# Designing an antibody Fv against a Streptomyces SseB family protein

The target is an SseB family protein from Streptomyces, possibly a single domain of it.

Target sequence: MPASARLYFRRAERPGFLTVQGPSGPLVPMFTSLEALARFAGPCSWASTTAADALDLLPDGCRILVDPLGRRPLLLGRSATGGAEGGGRDE

Starting heavy (HC) and light (LC) chains, each numbered sequentially: VH: EVQLVESGGGLVQPGGSLRLSCAASGFTLSNYQMHWVRQAPGKGLEWVSAILFTRGPTYYADSVKGRFTISRDNSKNTLYLQMNSLRAEDTAVYYCARGFSAYANPSDNSPVWGQGTLVTVSS VL: DIQMTQSPSSLSASVGDRVTITCQASQDNVLFLNWYQQKPGKAPKLLIYDTDKLQTGVPSRFSGSGSGTDFTFTISSLQPEDIATYYCQQENFTYLTFGQGTKVEIK

The predicted pose of the binder on its target:
């Protein structure tokens, strides 16, 4: 995934990201479109940022889960990522 | 203490129907992605269906699409698999299994499998 | 959908041998790769999750590695109680995919 790719996410009422729980810790769901966000979260307040900026803002132990209900879901973040999209893993 | 118990398996004729149940205890089922996985005698594991958190989307293997329906009753903390138009190749042990949680801090996020329930489709 | 191709389908080894099982994914977007052990008449038991993390209570002779499309499971010193069928499994928020399984036997 390109560092400049824009990702949409559900805006929390307080600072921080809304998460789901993965096997190795919390995951922040983010989306390549507002339609994908709405499919996961329903109608909601949203924000967007770049993939690079999102990774910089993540709490330790969190990874980004891109398009969890899509055809090609992707994990971004330090503790893992093998496989990408096209190879967009951070290592 | 966290436990899944399947029931409802049995012998059924081709073209028949069965409804499997998976009773969950020790956790709130609607907070988790849930799966059905089956294993034909002497064969490998085959994923069948999933339901995402709460009343989220459902997903099916191509081999069962249109014939099987996954659902849950949150008031009974129970997962179901409605199986219609059964075929001989549906003969298997059916397991329910717990997947990912919707919340950042569940008390336990380990995978949980039931003991399985046998479905035999035979004339 | 992501398919998992596991090899070998069976193997026979002596106690103390190093055993290696591989899985190849059809796509490079595997979210989580897990390894399960299954003994006859029992539900599958998780050994390795998220590629290389050891499940609680699992002996350290079991390990996993890999990235992209290529994943490896290793038993560093095979023990008699390790006779079982082993499965790789990809996991995401919509479906699971299992490899075909590898039956491990003692010579």

All structures and binding effects described here are predicted by computation, not measured in a laboratory.

## HC CDR3 and LC CDR1

The first design combines HC F100L and HC Y103H. F100 packs against target G22 and P23, while Y103 only grazes target V20 and Q21. Does this variant gain or lose affinity compared with the start?

Prediction: Neither; affinity is about the same. L100 just brushes target Q21 and P23, and H103 brushes Q21. LC D50 picks up packing on target P23, perhaps offsetting the looser fit. The starting design stays.

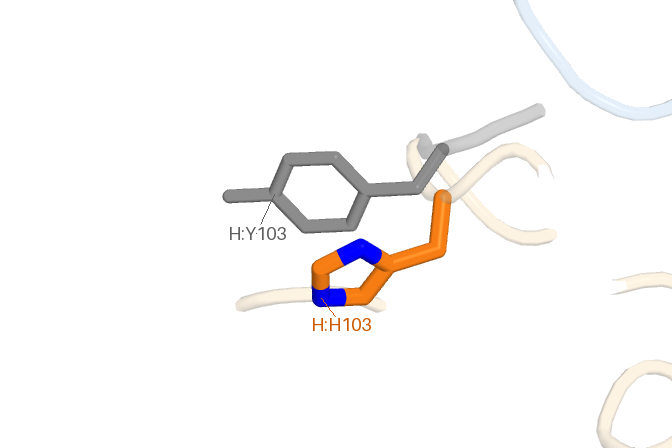
HC Y103H, with no target residue near enough to draw; close-ups show old side chains in gray, new ones in orange and target residues in blue. In every panel, a dashed line is a polar contact in that particular model; the text goes by what most predictions agree on, which may be fewer bonds.

HC L52 rests on target F40, HC P106 on Q21 and LC N29 on R72. Is the binder improved by HC L52S, HC P106K and LC N29D together?

Prediction: It appears not; binding worsens greatly. The model cannot place this variant reliably. Lost hydrophobic packing or a more flexible HC CDR3 could be responsible, but the three substitutions cannot be separated.

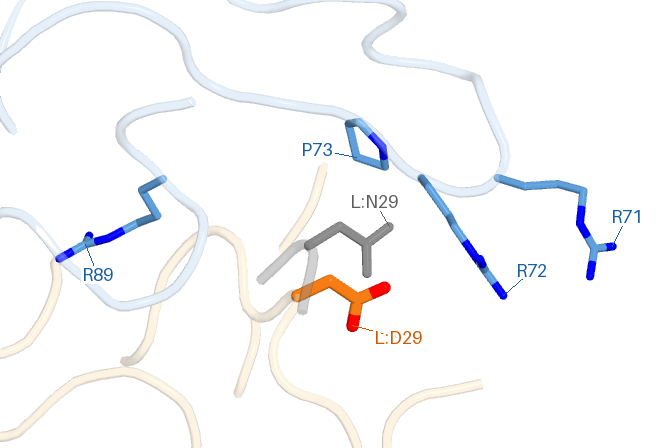
LC N29D beside target R71, R72, P73 and R89.

HC N105 makes only a glancing contact with target Q21. Would HC N105L make binding worse or better?

Prediction: Much worse, with no dependable pose. So faint a contact does not explain the result. Asparagine can adopt turn conformations that suit leucine poorly, so it may help shape the loop.

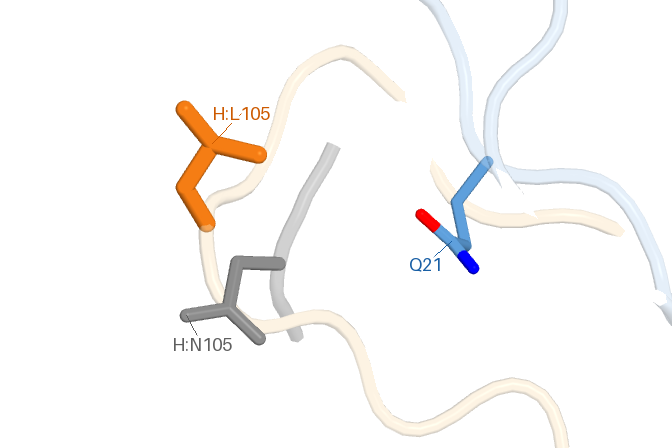
HC N105L near target Q21, overlaid on the earlier design's pose.

HC P106 lies against target Q21, and LC D28 forms a salt bridge with target R72. True or false: HC P106L with LC D28A would favor binding.

Prediction: False; the pair would disfavor binding, and its placement is uncertain. Alanine cannot form the salt bridge, and leucine lacks proline's backbone constraint. Either loss might matter.

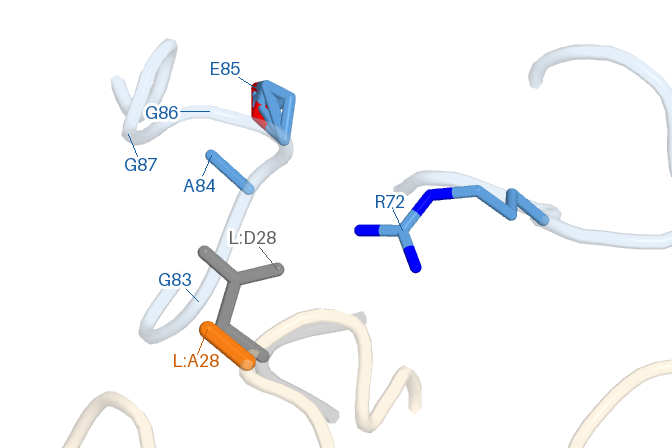
LC D28A near target R72 and G83 to G87, overlaid on the earlier design's pose.

Next come HC F100G and LC D28G, replacing the ring on target G22 and P23 and the acid paired with target R72. Does affinity rise or fall?

Prediction: It falls sharply, and no convincing pose emerges. Glycine removes both side chains and loosens both loops, which probably costs contacts and rigidity together. The start remains the best design so far.

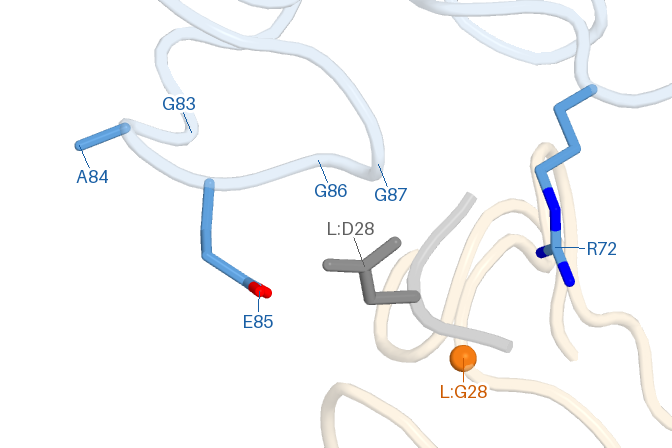
LC D28G near target R72 and G83 to G87.

## HC CDR2 and the loops around it

HC R55 has no lasting contact with the target, and LC Q27 barely reaches target R72. Is the binder improved by HC R55I with LC Q27E?

Prediction: It appears so, by a large margin. I55 packs on target G42, E27 forms a salt bridge with R72, and HC T54 gains a hydrogen bond to the backbone of target F40. A second acid beside the target's arginine plausibly helps, although neither substitution is tested alone. Both are carried forward.

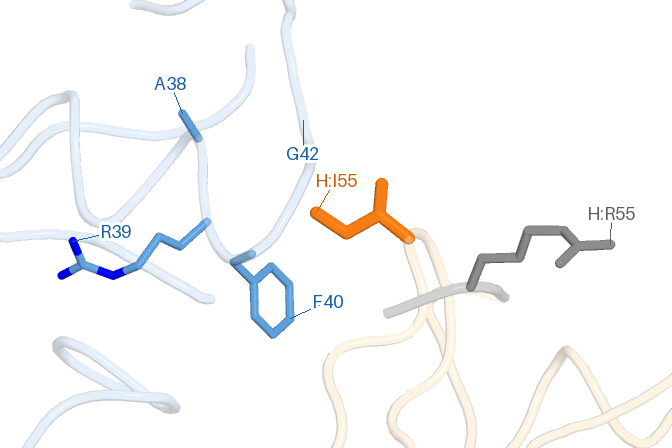
HC R55I near target A38, R39, F40 and G42, with the earlier binder overlaid on the variant's pose.

HC I55 now touches target G42, HC F100 touches P23, and HC Y103 skims R10, T19, V20 and A41. Would HC I55R, F100W and Y103P together make binding worse or better?

Prediction: Better. W100 spreads across target G22, P23, L27 and L65, the restored R55 packs on G42, and P103 makes no steady contact. HC L52 loses its packing and HC T54 its hydrogen bond. The larger ring may fill the hydrophobic surface more fully, though proline could also contribute by stiffening the loop. This becomes the best design so far.

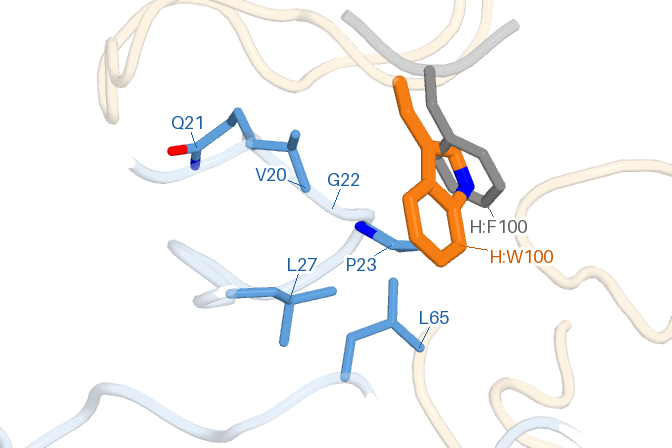
HC F100W among target V20, Q21, G22, P23, L27 and L65.

## LC CDR2 and CDR3

LC D50 hydrogen-bonds to target S24 and S79 and forms a salt bridge with R63. True or false: LC D50Y would favor binding.

Prediction: False; it would strongly disfavor binding, leaving no trustworthy pose. Tyrosine is bulky and uncharged, and this polar site probably prefers a compact acid to pair with R63.

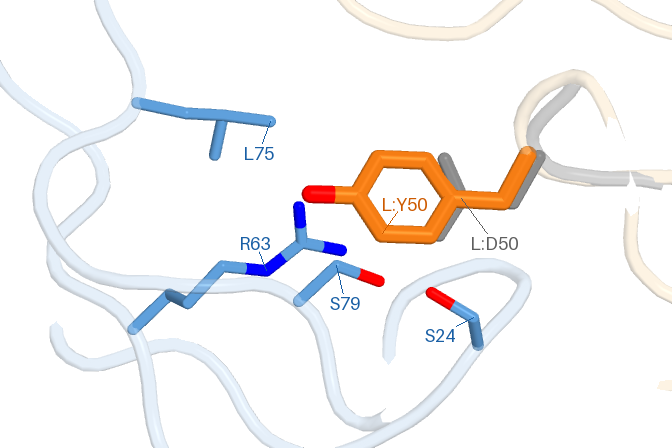
LC D50Y near target S24, R63, L75 and S79, overlaid on the earlier design's pose.

LC F93 sits against target F40, P68 and L69. Does the LC F93D variant gain or lose affinity relative to the best design so far?

Prediction: It loses a great deal, and the model settles on no clear pose. These target neighbors are nonpolar, so aspartate likely gives up the ring's packing while burying an unpaired charge.

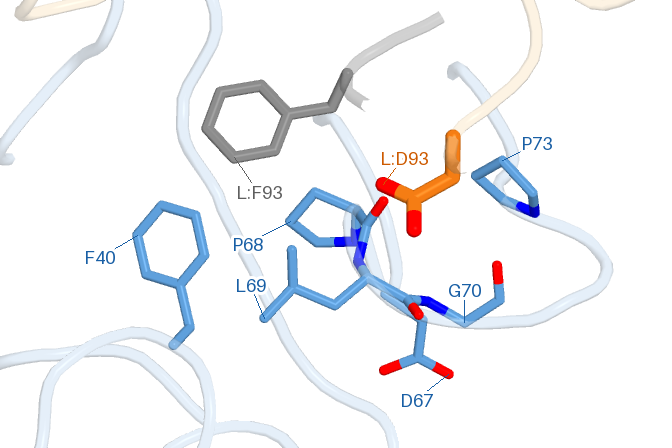
LC F93D near target F40, P68 and L69, overlaid on the earlier design's pose.

HC A102 lightly touches target T19 and V20, while LC F93 still occupies that nonpolar patch. Is the binder improved by HC A102I with LC F93Y?

Prediction: It appears not; binding is far worse, and the antibody takes a different pose. I102 now meets target F17, P59 and C62, and Y93 meets F9, P15, G16, F17 and L57. The original site may lack room for the bulkier isoleucine or the added hydroxyl.

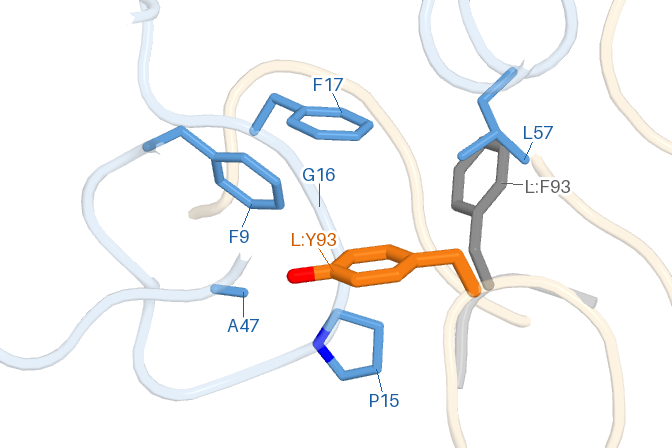
LC F93Y near target F9, P15, G16, F17 and L57, with the earlier binder overlaid on the variant's pose.

HC P103 has no steady target contact, and LC N92 grazes target P73. Would HC P103W with LC N92K make binding worse or better?

Prediction: Much worse. The pose shifts, W103 lands on target P59, K92 finds no regular partner, and LC E91 leaves target P23. The loop may be reshaped, or lysine may be unwelcome near the target's arginines. Neither substitution is kept.

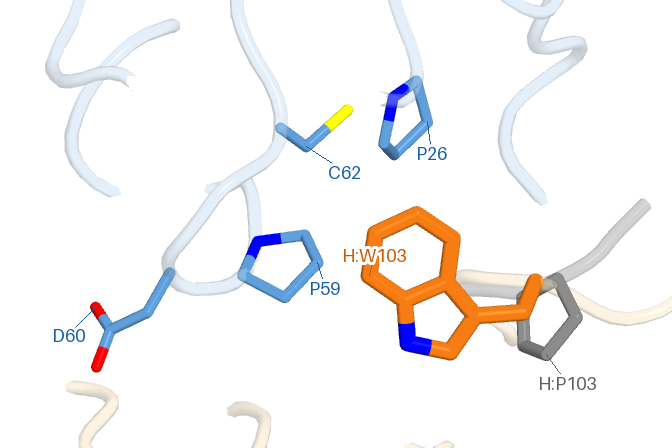
HC P103W near target P26, P59, D60 and C62, with the earlier binder overlaid on the variant's pose.

## HC CDR1 and the loops along target T19 to S24

HC Q33 makes no persistent contact with the target. True or false: HC Q33N would favor binding.

Prediction: True. N33 makes no such contact either, and LC K53 loses a hydrogen bond to target S79, so the contacts do not explain the gain. The shorter amide may let neighboring loops settle better. N33 joins the best design so far.

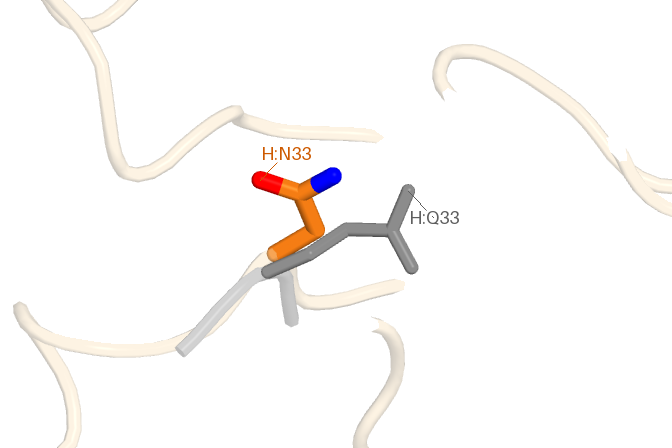
HC Q33N, with no target residue near enough to draw.

HC P103 now packs on target T19, LC D50 engages S24 and R63, and LC E91 packs on P23. Do HC P103L, LC D50N and LC E91M together raise or lower affinity?

Prediction: They lower it greatly. L103 only brushes target Q21, while M91 stays on P23. N50 keeps the hydrogen bond to S24 but loses the salt bridge to R63. Together with LC D50Y, this suggests that the charge matters, although the other substitutions may share the blame.

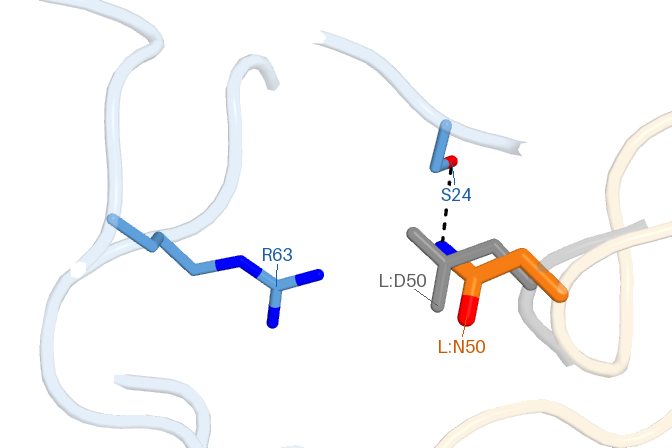
LC D50N beside target S24 and R63.

HC T54 packs on target F40, and the backbone of HC S101 hydrogen-bonds to that of target Q21. Is the binder improved by HC T54I with HC S101H?

Prediction: It appears not; little changes. I54 stays on F40, and H101 keeps the backbone bond while adding packing on Q21. That bond needs no particular side chain, which may explain the tolerance. Neither substitution is carried forward.

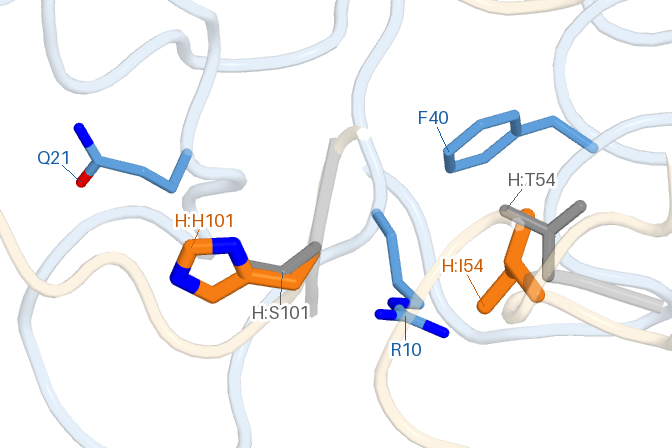
HC S101H and HC T54I with target R10, Q21 and F40.

## LC CDR1 and the base of HC CDR3

LC L31 lies along target P73, L74 and L75. Would LC L31I make binding worse or better?

Prediction: Neither, to any clear degree. I31 touches the same residues, suggesting that this hydrophobic stretch accepts either branching pattern. Leucine stays.

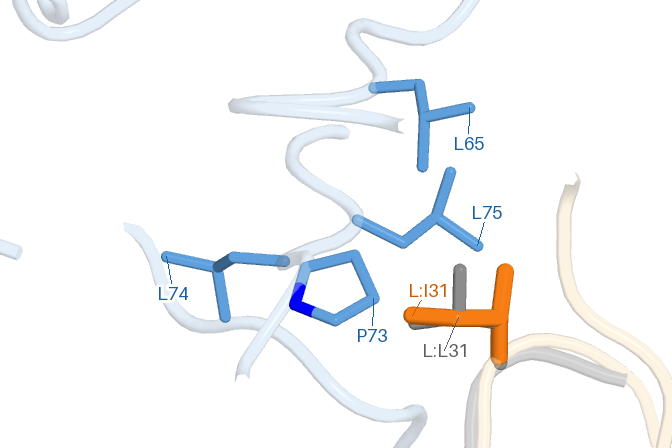
LC L31I against target L65, P73, L74 and L75.

HC G99 has no steady target contact, HC N109 hydrogen-bonds to the backbone of target Q21 and G22, and LC L31 covers target P73 to L75. True or false: HC G99L, HC N109S and LC L31I together would favor binding.

Prediction: False; binding would be essentially unaffected. L99 stays clear of the target, I31 preserves the packing, and S109 loses the hydrogen bonds. HC A104 gains a backbone bond to target T19 and packing on V20 and Q21, which may compensate. The best design so far stands.

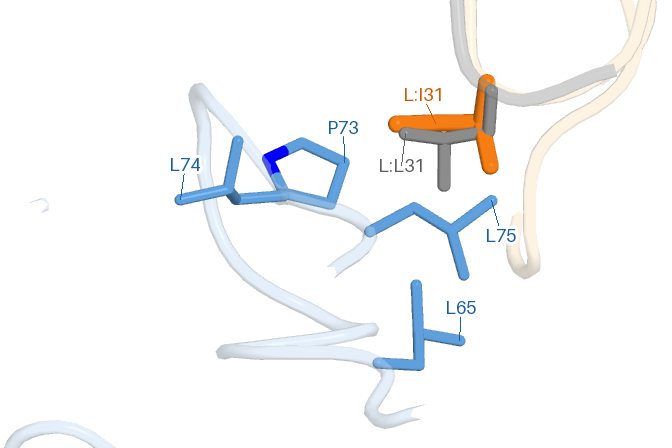
LC L31I with target L65, P73, L74 and L75.

## What this target wants

The best design overall carries HC Q33N, F100W and Y103P and LC Q27E. It is predicted to bind far better than the start, with a confidently modelled interface.

Final sequences: VH: EVQLVESGGGLVQPGGSLRLSCAASGFTLSNYNMHWVRQAPGKGLEWVSAILFTRGPTYYADSVKGRFTISRDNSKNTLYLQMNSLRAEDTAVYYCARGWSAPANPSDNSPVWGQGTLVTVSS VL: DIQMTQSPSSLSASVGDRVTITCQASEDNVLFLNWYQQKPGKAPKLLIYDTDKLQTGVPSRFSGSGSGTDFTFTISSLQPEDIATYYCQQENFTYLTFGQGTKVEIK

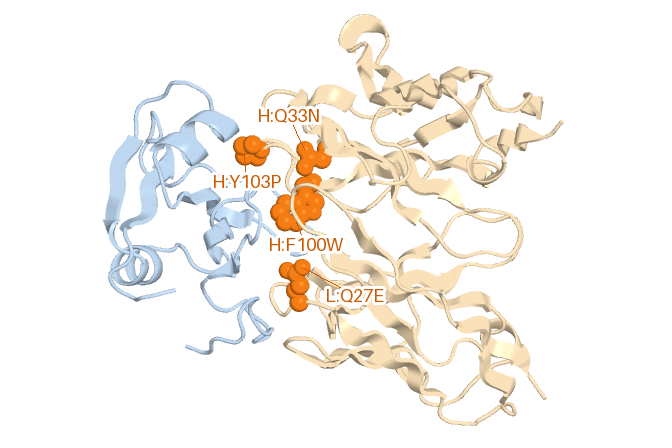
The whole final complex, with the target in pale blue, the binder in pale orange and side chains that differ from the start as orange spheres.

The predictions favor a hydrophobic center. HC W100 covers target V20, G22, P23, L27 and L65, and LC F32 adds a ring on P23, L27 and L75. LC F93 lies on target V20, F40, P68 and L69, and leucine or isoleucine at LC 31 suits target P73 to L75.

Around this center they favor acids facing the target's arginines: LC D50 at R63, LC E27 at R71 and R72, and LC D28 at R72. HC CDR3 follows target T19 to P23 with a backbone bond from HC 101, where serine or histidine can serve, and packing from HC P103 and P106. Away from direct contact, asparagine is preferred to glutamine at HC 33.

The clearest substitutions to avoid are LC D50Y, LC F93D and HC N105L, each predicted to weaken binding greatly on its own. Removing the charge at LC 28 or replacing HC P106 also looks risky, though that evidence comes only from combined substitutions.